Side-chain requirements of a minibinder against an archaeal lipoate–protein ligase

The target is a lipoate–protein ligase from a Thorarchaeota archaeon. The site spans strands, loops and neighbouring helices, and presents a mixture of hydrophobic, polar and charged side chains. The starting binder is a helical miniprotein of 89 residues. All structures and effects on binding described here are computational predictions, not laboratory measurements.

Target sequence: MRSSRQPEALQRISTLQTNGTSQGDTMKKADYKVSGGKMIRVKLDVRKRRIETIRILGDFFLHPEETINEIERALLKAPIDRDSLVVRIEAAIRKNNAVLIGAQPDDIAIAILMADGSV

Starting binder sequence: SEEEAEILLRKFEKLLKIMEELIKNAEGVDEEELEFLKRKLELFKEEYEQMRKEKSSSKEVELFVLIFISFISKRLGVSKEELEKEISQ

Backbone model:
């Protein structure tokens, strides 16, 4: 299934660095440029190899607007794993009968991986 | 129809003006939130131009009007009812 070498190394690094330094002042950040000049920005705090806090902004439209909060909430405690992130994002969108324009759930997952340092 | 799409595009244009004024007069908004709002305004402006250029269907324009109203209401605190009143004049 998934390679075990990559998750183990990532988990060790995130645990040591995030657990000691991420106190709201210095959250991890990434700006992921999607095709066509669109951008997704992620602010991320990871604790014990899981998402502790997350904020997602971007050059996309999401309706209802509240759905972004549901996506962020669904990602809390998620492991930093592309497939797990995509599944949670898709489920939140479906649950809210939401429309996402200008980005795909995978684009958001990639932005999260970039913020964590996994890609 | 083209006539319906034009009516909706004019409503969208009014929303652009409303959002621009709300950002201009914003107080107590931190710098990062202001940057986010300004970037969103630019995205809505780009979408407006694209919809006019491509002669988007009234259904597509209506969707973006709803998206815009929801965005302003949630992020800038103006009720949907007030916005709908302002753009229908």
């Amino acid at each position: 299934m998934r390679s075990s070498r990559q998750p183990e190394a990532l988990q060790r690094i995130s645990t040591l660095q995030t657990n000691g330094t991420s106190q709201g002042d210095t959250m991890k950040k990434a700006d992921y440029k999607v095709s066509g000049g669109k951008m997704i920005r992620v602010k991320l705090d990871v604790r014990k190899r899981r998402i502790e806090t997350i904020r997602i902004l971007g050059d996309f439209f999401l309706h209802p607007e509240e759905t972004i909060n549901e996506i962020e909430r669904a990602l809390l405690k998620a492991p930093i794993d592309r497939d797990s992130l995509v599944v949670r994002i898709e489920a939140a969108i479906r649950k809210n009968n939401a429309v996402l324009i200008g980005a795909q759930p995978d684009d958001i997952a990639i932005a999260i991986l970039m913020a964590d340092g996994s890609v | 129809s083209e006539e319906e799409a034009e009516i909706l595009l004019r409503k969208f244009e009014k929303l652009l003006k409303i959002m621009e004024e709300l950002i201009k007069n914003a107080e107590g908004v931190d710098e990062e939130e202001l940057e986010f709002l300004k970037r969103k305004l630019e995205l809505f402006k780009e979408e407006y131009e694209q919809m006019r250029k491509e002669k988007s269907s009234s259904k597509e324009v209506e969707l973006f009007v709803l998206i815009f109203i929801s965005f302003i209401s949630k992020r800038l605190g103006v009720s949907k009812e007030e916005l709908e009143k302002e753009i229908s004049q």

Each variant is made from, and compared with, the working design, meaning the best design so far. Edits are always to the binder, and target residues are identified as such.

(1) Phe36Met/Leu43Tyr/Phe44Tyr alters the binder's second helix, where Phe36 rests against target Leu57, Leu43 against target Asp59 and Phe61, and Phe44 against that same Phe61. The combination is predicted to be severely damaging. No reliable binding arrangement emerges; the added bulk and hydroxyl groups may suit this patch poorly, but the edits' contributions cannot be separated here.

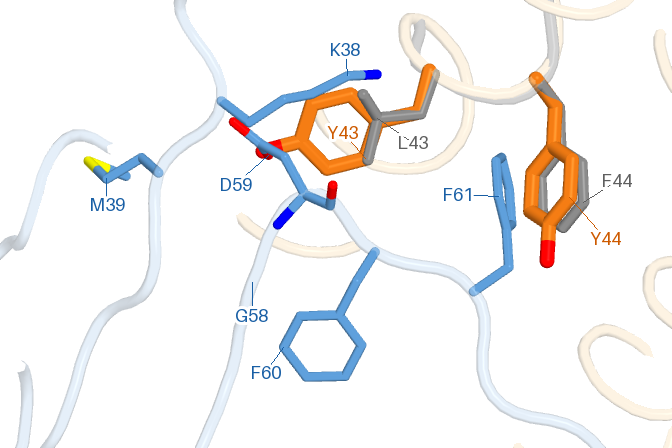
Leu43Tyr/Phe44Tyr on the earlier pose near target Asp59 and Phe61, with old side chains gray, new ones orange and target residues blue. These views use one predicted model apiece and draw its polar contacts as dashes; the text follows the consensus of the predictions, so the two can differ.

(2) Asp30Glu lengthens a loop residue that has no consistent target contact. It is predicted to be tolerated, with essentially no change, and is not retained. Glu30 only grazes target Thr18 and Gly20, probably too lightly to matter.

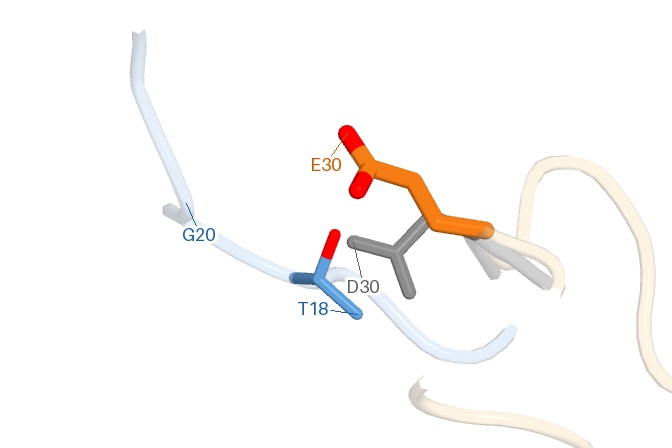
Asp30Glu in the new pose, beside target Thr18 and Gly20.

(3) Phe71Ala removes a ring in the third helix that lies against target Glu65. The predicted effect is strongly damaging. The binder can no longer be placed with confidence, suggesting that a methyl group cannot replace the ring's packing surface.

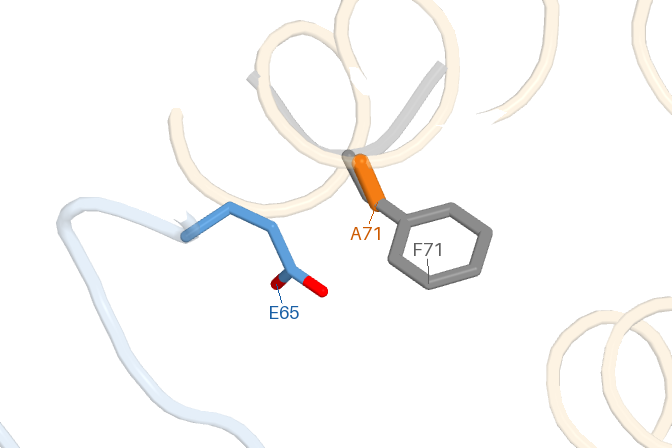
Phe71Ala on the earlier pose, with target Glu65.

(4) Arg39Lys exchanges the basic residue that forms a salt bridge with target Asp59. This is predicted to be highly damaging. The binder shifts, and although its Ser70 gains a hydrogen bond to the backbone of target Glu65, Lys39 scarcely reaches Asp59. Charge alone seems insufficient without arginine's length and forked guanidinium group.

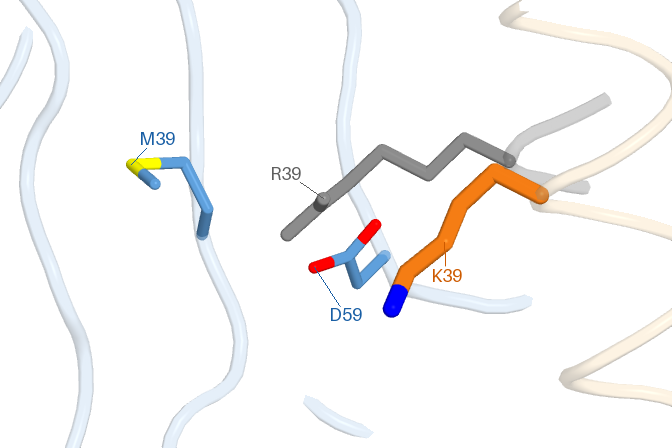
Arg39Lys with target Met39 and Asp59.

(5) Phe71Arg puts a positive side chain in place of the ring adjoining target Glu65. The variant is predicted to be severely damaging and yields no dependable complex. Together with the alanine result, this suggests that position 71 needs nonpolar bulk, despite its acidic neighbour.

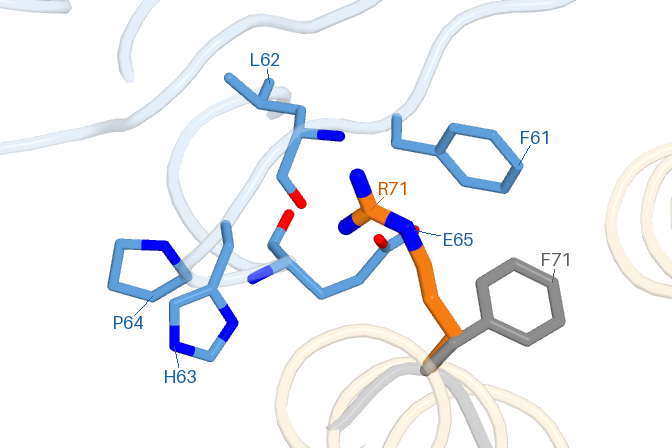
Phe71Arg on the earlier pose, with target Phe61 through Glu65.

(6) Phe36Met, now made alone, replaces the ring touching target Leu57. It is predicted to be very damaging. The binder moves and Met36 keeps no stable target contact, so a flexible chain apparently cannot stand in for the broad, rigid ring.

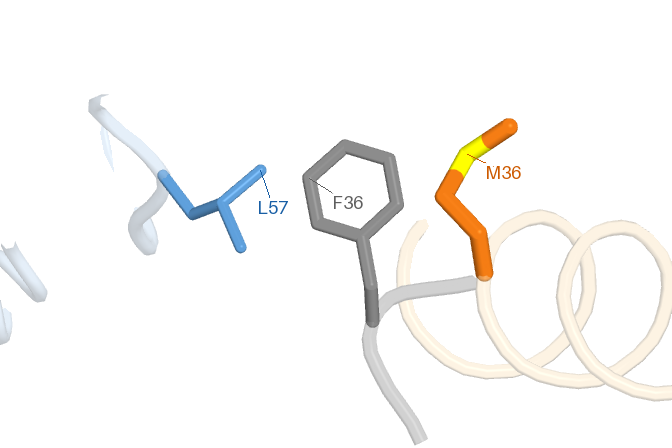
Phe36Met beside target Leu57.

(7) Leu43Asp introduces an acid where leucine meets target Asp59 and Phe61. A strongly damaging effect is predicted, with no credible placement of the binder. The carboxylate probably both repels the target's aspartate and forfeits hydrophobic contact with its ring.

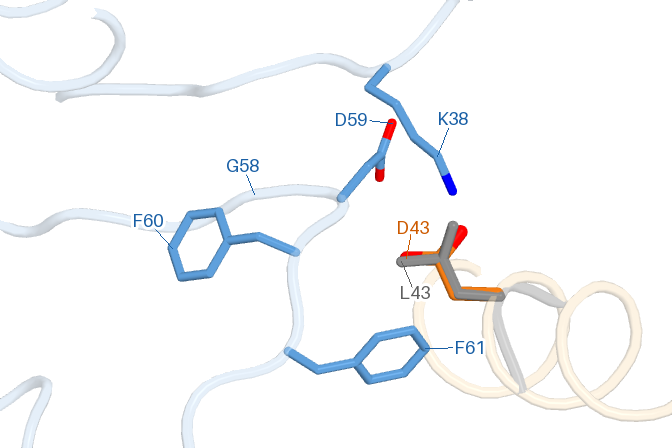
Leu43Asp on the earlier pose, near target Lys38, Asp59 and Phe61.

(8) Glu32Asp/Phe36Ile/Ile67Leu changes residues that respectively form a salt bridge with target Lys43, touch target Leu57, and lie against target Phe61 and His63. Together the edits are predicted to be highly damaging. The complex becomes uncertain, which hints that preserving charge and hydrophobicity is not enough when shape changes, though no single edit can be blamed.

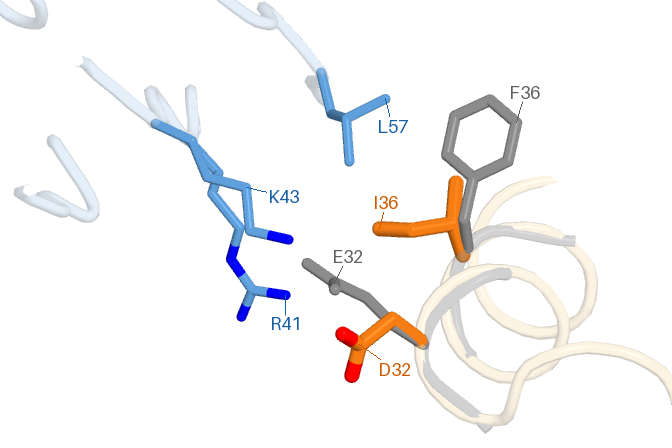
Glu32Asp/Phe36Ile on the earlier pose, with target Arg41, Lys43 and Leu57.

(9) Ile67Val trims one carbon from the side chain contacting target Phe61 and His63. The edit is predicted to be damaging, though less so than the preceding losses. Val67 keeps both partners while the binder shifts, perhaps because the smaller residue fills the space less well.

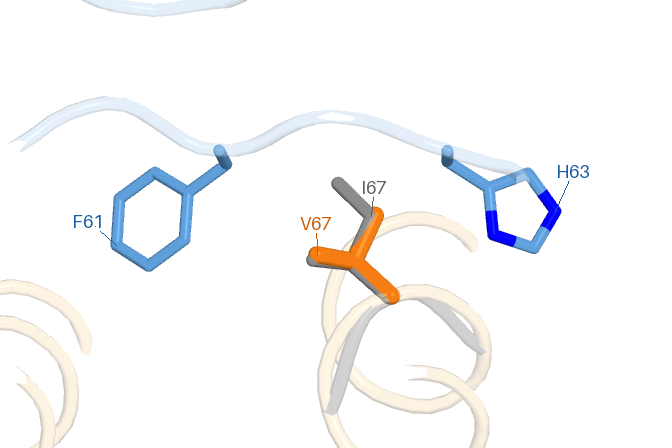
Ile67Val in the new pose, with target Phe61 and His63.

(10) Phe36Asn substitutes a small amide for the ring on target Leu57. It is predicted to be severely damaging, leaving no well-defined complex. As with methionine, loss of the ring's hydrophobic face is a likely cause.

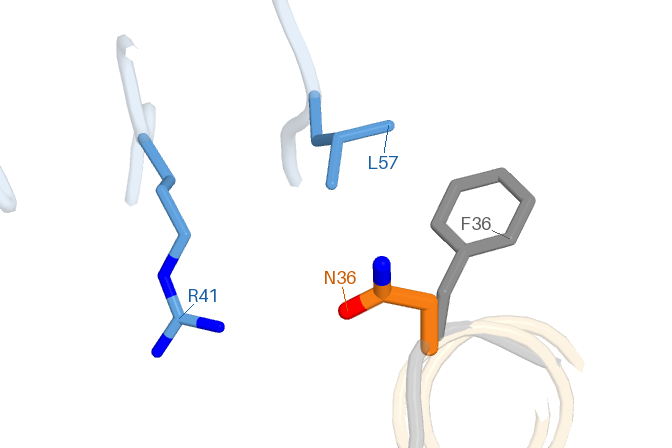
Phe36Asn on the earlier pose, with target Arg41 and Leu57.

(11) Arg39Gly deletes the side chain paired with target Asp59. The prediction is strongly damaging, and the binder finds no reliable position. Glycine cannot make the salt bridge and may also loosen the helix.

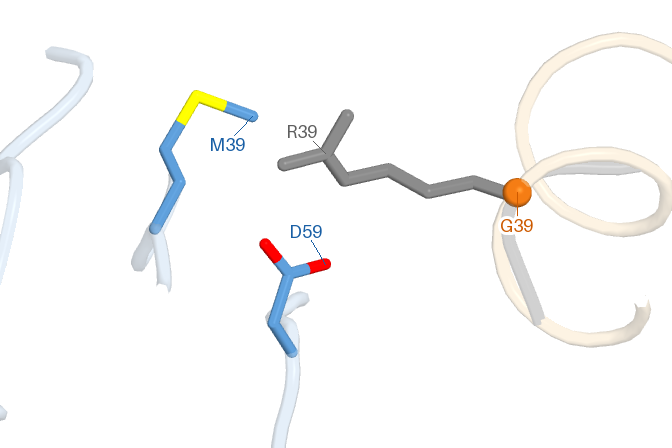
Arg39Gly on the earlier pose, with target Met39 and Asp59.

(12) Phe36Met/Arg39Ile/Leu63Trp replaces the partners of target Leu57 and Asp59, along with a leucine that just brushes target Ile101. This set is predicted to be very damaging, with no trustworthy binding mode. Losing Phe36 and Arg39 could suffice to explain it, so little can be concluded about tryptophan at position 63.

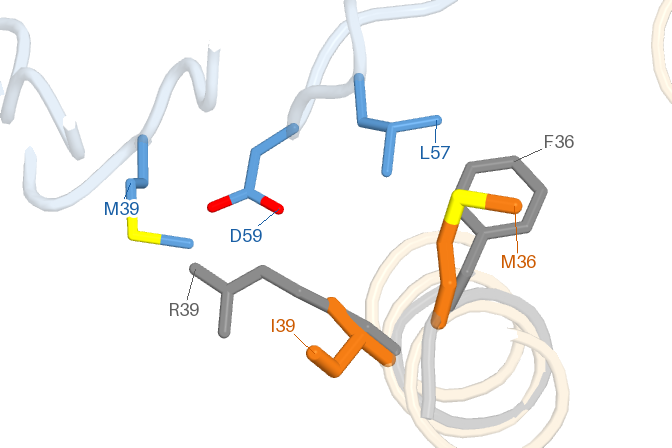
Phe36Met/Arg39Ile on the earlier pose, with target Met39, Leu57 and Asp59.

(13) Gln50Lys adds a positive charge to the second helix at a position without persistent target contact. It is predicted to be advantageous, and the variant replaces the starting sequence as the working design. The binder repositions, but Lys50 also lacks a steady partner, so the contacts do not explain the gain.

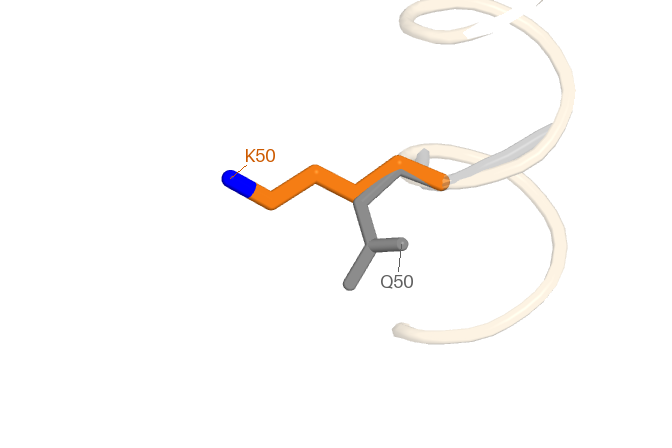
Gln50Lys in the new pose, with no target residue near enough to be drawn.

(14) Val29Met/Leu43Tyr/Arg75Lys alters a loop valine that skims target Thr18, the leucine now touching target Asp59, Phe60 and Phe61, and an arginine salt-bridged to target Glu65. The result is predicted to be severely damaging, and no convincing complex forms. Crowding by Tyr43 or a poorer salt bridge from Lys75 is plausible, but neither edit is isolated.

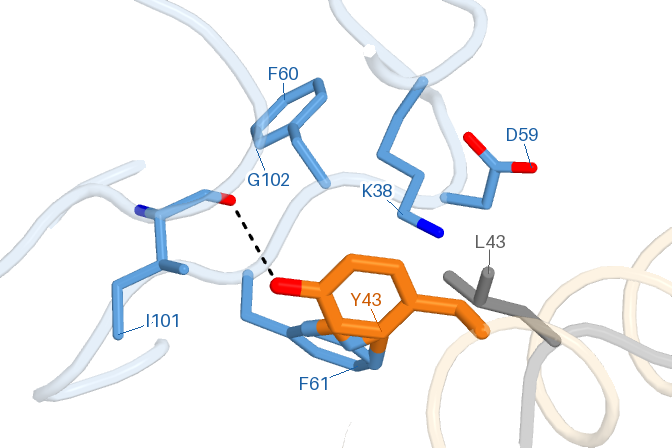
Leu43Tyr near target Asp59, Phe60, Phe61 and Ile101.

(15) Lys74Phe places a ring in the third helix where lysine lies along target Glu65 and Glu66. It is predicted to be strongly advantageous and joins Lys50 in the working design. The binder shifts, with Phe74 contacting the same glutamates. Because the lysine supplies packing without a salt bridge, the ring probably does that job better, covering the glutamates' nonpolar portions.

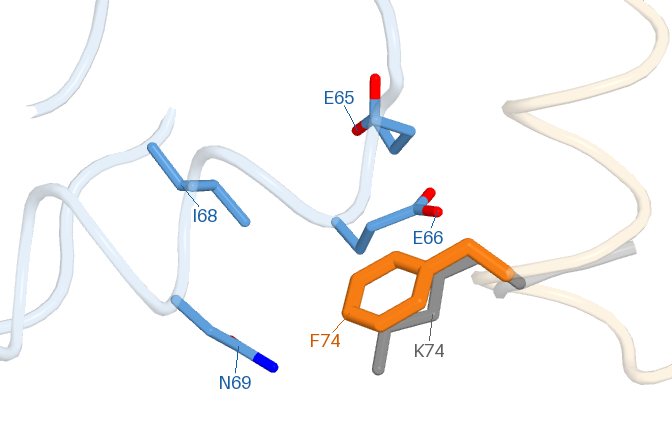
Lys74Phe with target Glu65, Glu66, Ile68 and Asn69.

(16) Leu43Met/Phe74Leu/Arg75Glu changes the leucine against target Asp59 and Phe61, the ring against target Glu65 and Glu66, and the arginine paired with that Glu65. It is predicted to be highly damaging. In the shifted complex, Met43 adds target Phe60 and binder Glu33 meets target Ile13, but Leu74 loses target Glu66 and binder Ser70 loses its hydrogen bond to the backbone of target Glu65. Glu75 pairs with target Arg12 while sitting close to Glu65. Repulsion and reduced packing probably outweigh the new contacts.

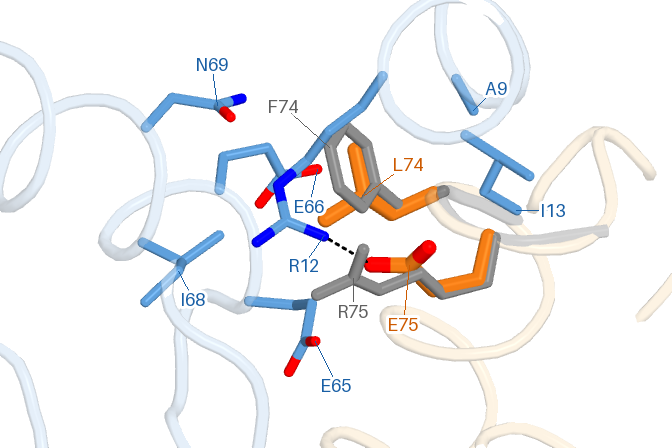
Phe74Leu/Arg75Glu in the new pose, near target Arg12, Glu65 and Glu66.

(17) Asp30Glu/Glu33Tyr/Phe68Met changes three residues that lack steady contact with the target. The combination is predicted to be advantageous, and all three edits enter the working design. Tyr33 settles against target Gln17 and Leu57, Glu30 approaches the like-charged target Asp25, and Met68 has no regular partner. As the binder moves, its Arg39 and Lys40 gain packing against target Asp59 and Phe61 respectively, and its Ser70 hydrogen-bonds to target Glu66. Tyr33 plausibly extends the interface, although the gain can only be assigned to the set.

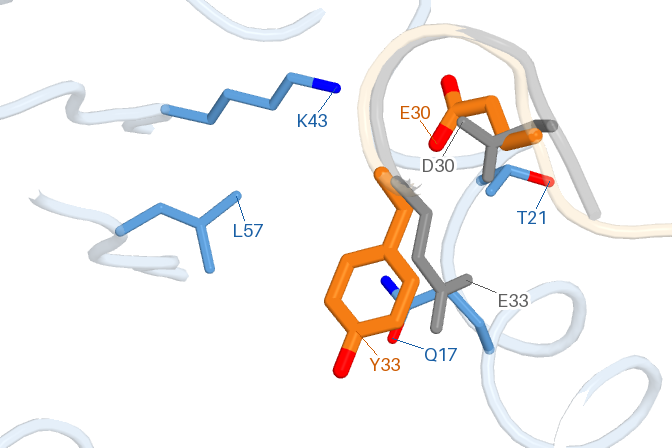
Asp30Glu/Glu33Tyr in the new pose, with target Gln17, Thr21, Lys43 and Leu57.

(18) Val29Thr introduces a hydroxyl at a loop position that now has no lasting target contact. The edit is predicted to be tolerated but neutral, and is not kept. Thr29 touches and hydrogen-bonds to target Gln17, perhaps merely replacing bonds that both would make with water.

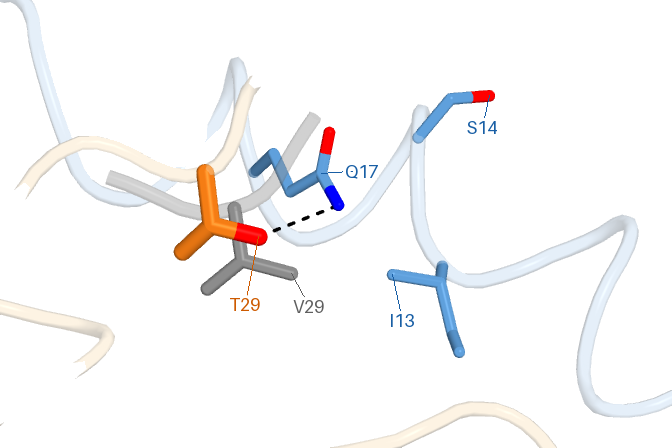
Val29Thr with target Ile13, Ser14 and Gln17.

The best design overall is variant 17, which carries Asp30Glu/Glu33Tyr/Gln50Lys/Phe68Met/Lys74Phe. These edits are predicted to be strongly advantageous relative to the start, and the interface is modelled with confidence.

Final binder sequence: SEEEAEILLRKFEKLLKIMEELIKNAEGVEEEYLEFLKRKLELFKEEYEKMRKEKSSSKEVELFVLIMISFISFRLGVSKEELEKEISQ

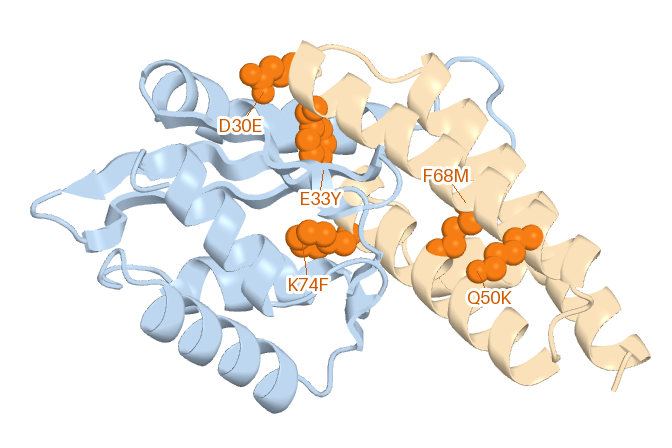
The final complex, with the target pale blue, the binder pale orange and side chains that differ from the start as orange spheres.

The predictions favour a closely fitted hydrophobic surface over target Leu57, Phe61 and His63. In the binder, this means an aromatic ring at position 36, leucine rather than an acid at 43, and isoleucine rather than valine at 67. Binder Phe44 and Phe64 also surround target Phe61, and binder Lys40 hydrogen-bonds to the backbone of target Gly58 and Phe60, although none of these is varied alone.

The target's acidic residues call for different partners. Its Asp59 favours arginine at binder position 39, whereas its Glu65 and Glu66 region favours phenylalanines at 71 and 74. The favoured design also keeps salt bridges from Arg75 to target Glu65 and from Glu32 to target Arg41 and Lys43, and places Tyr33 by target Gln17 and Leu57, with support only from combined edits. The predictions argue against shrinking or charging the central hydrophobic residues, placing acids at 43 or 75, and assuming that a chemically similar side chain will fit as well. Light contacts added from loop positions 29 and 30 bring no predicted benefit on their own.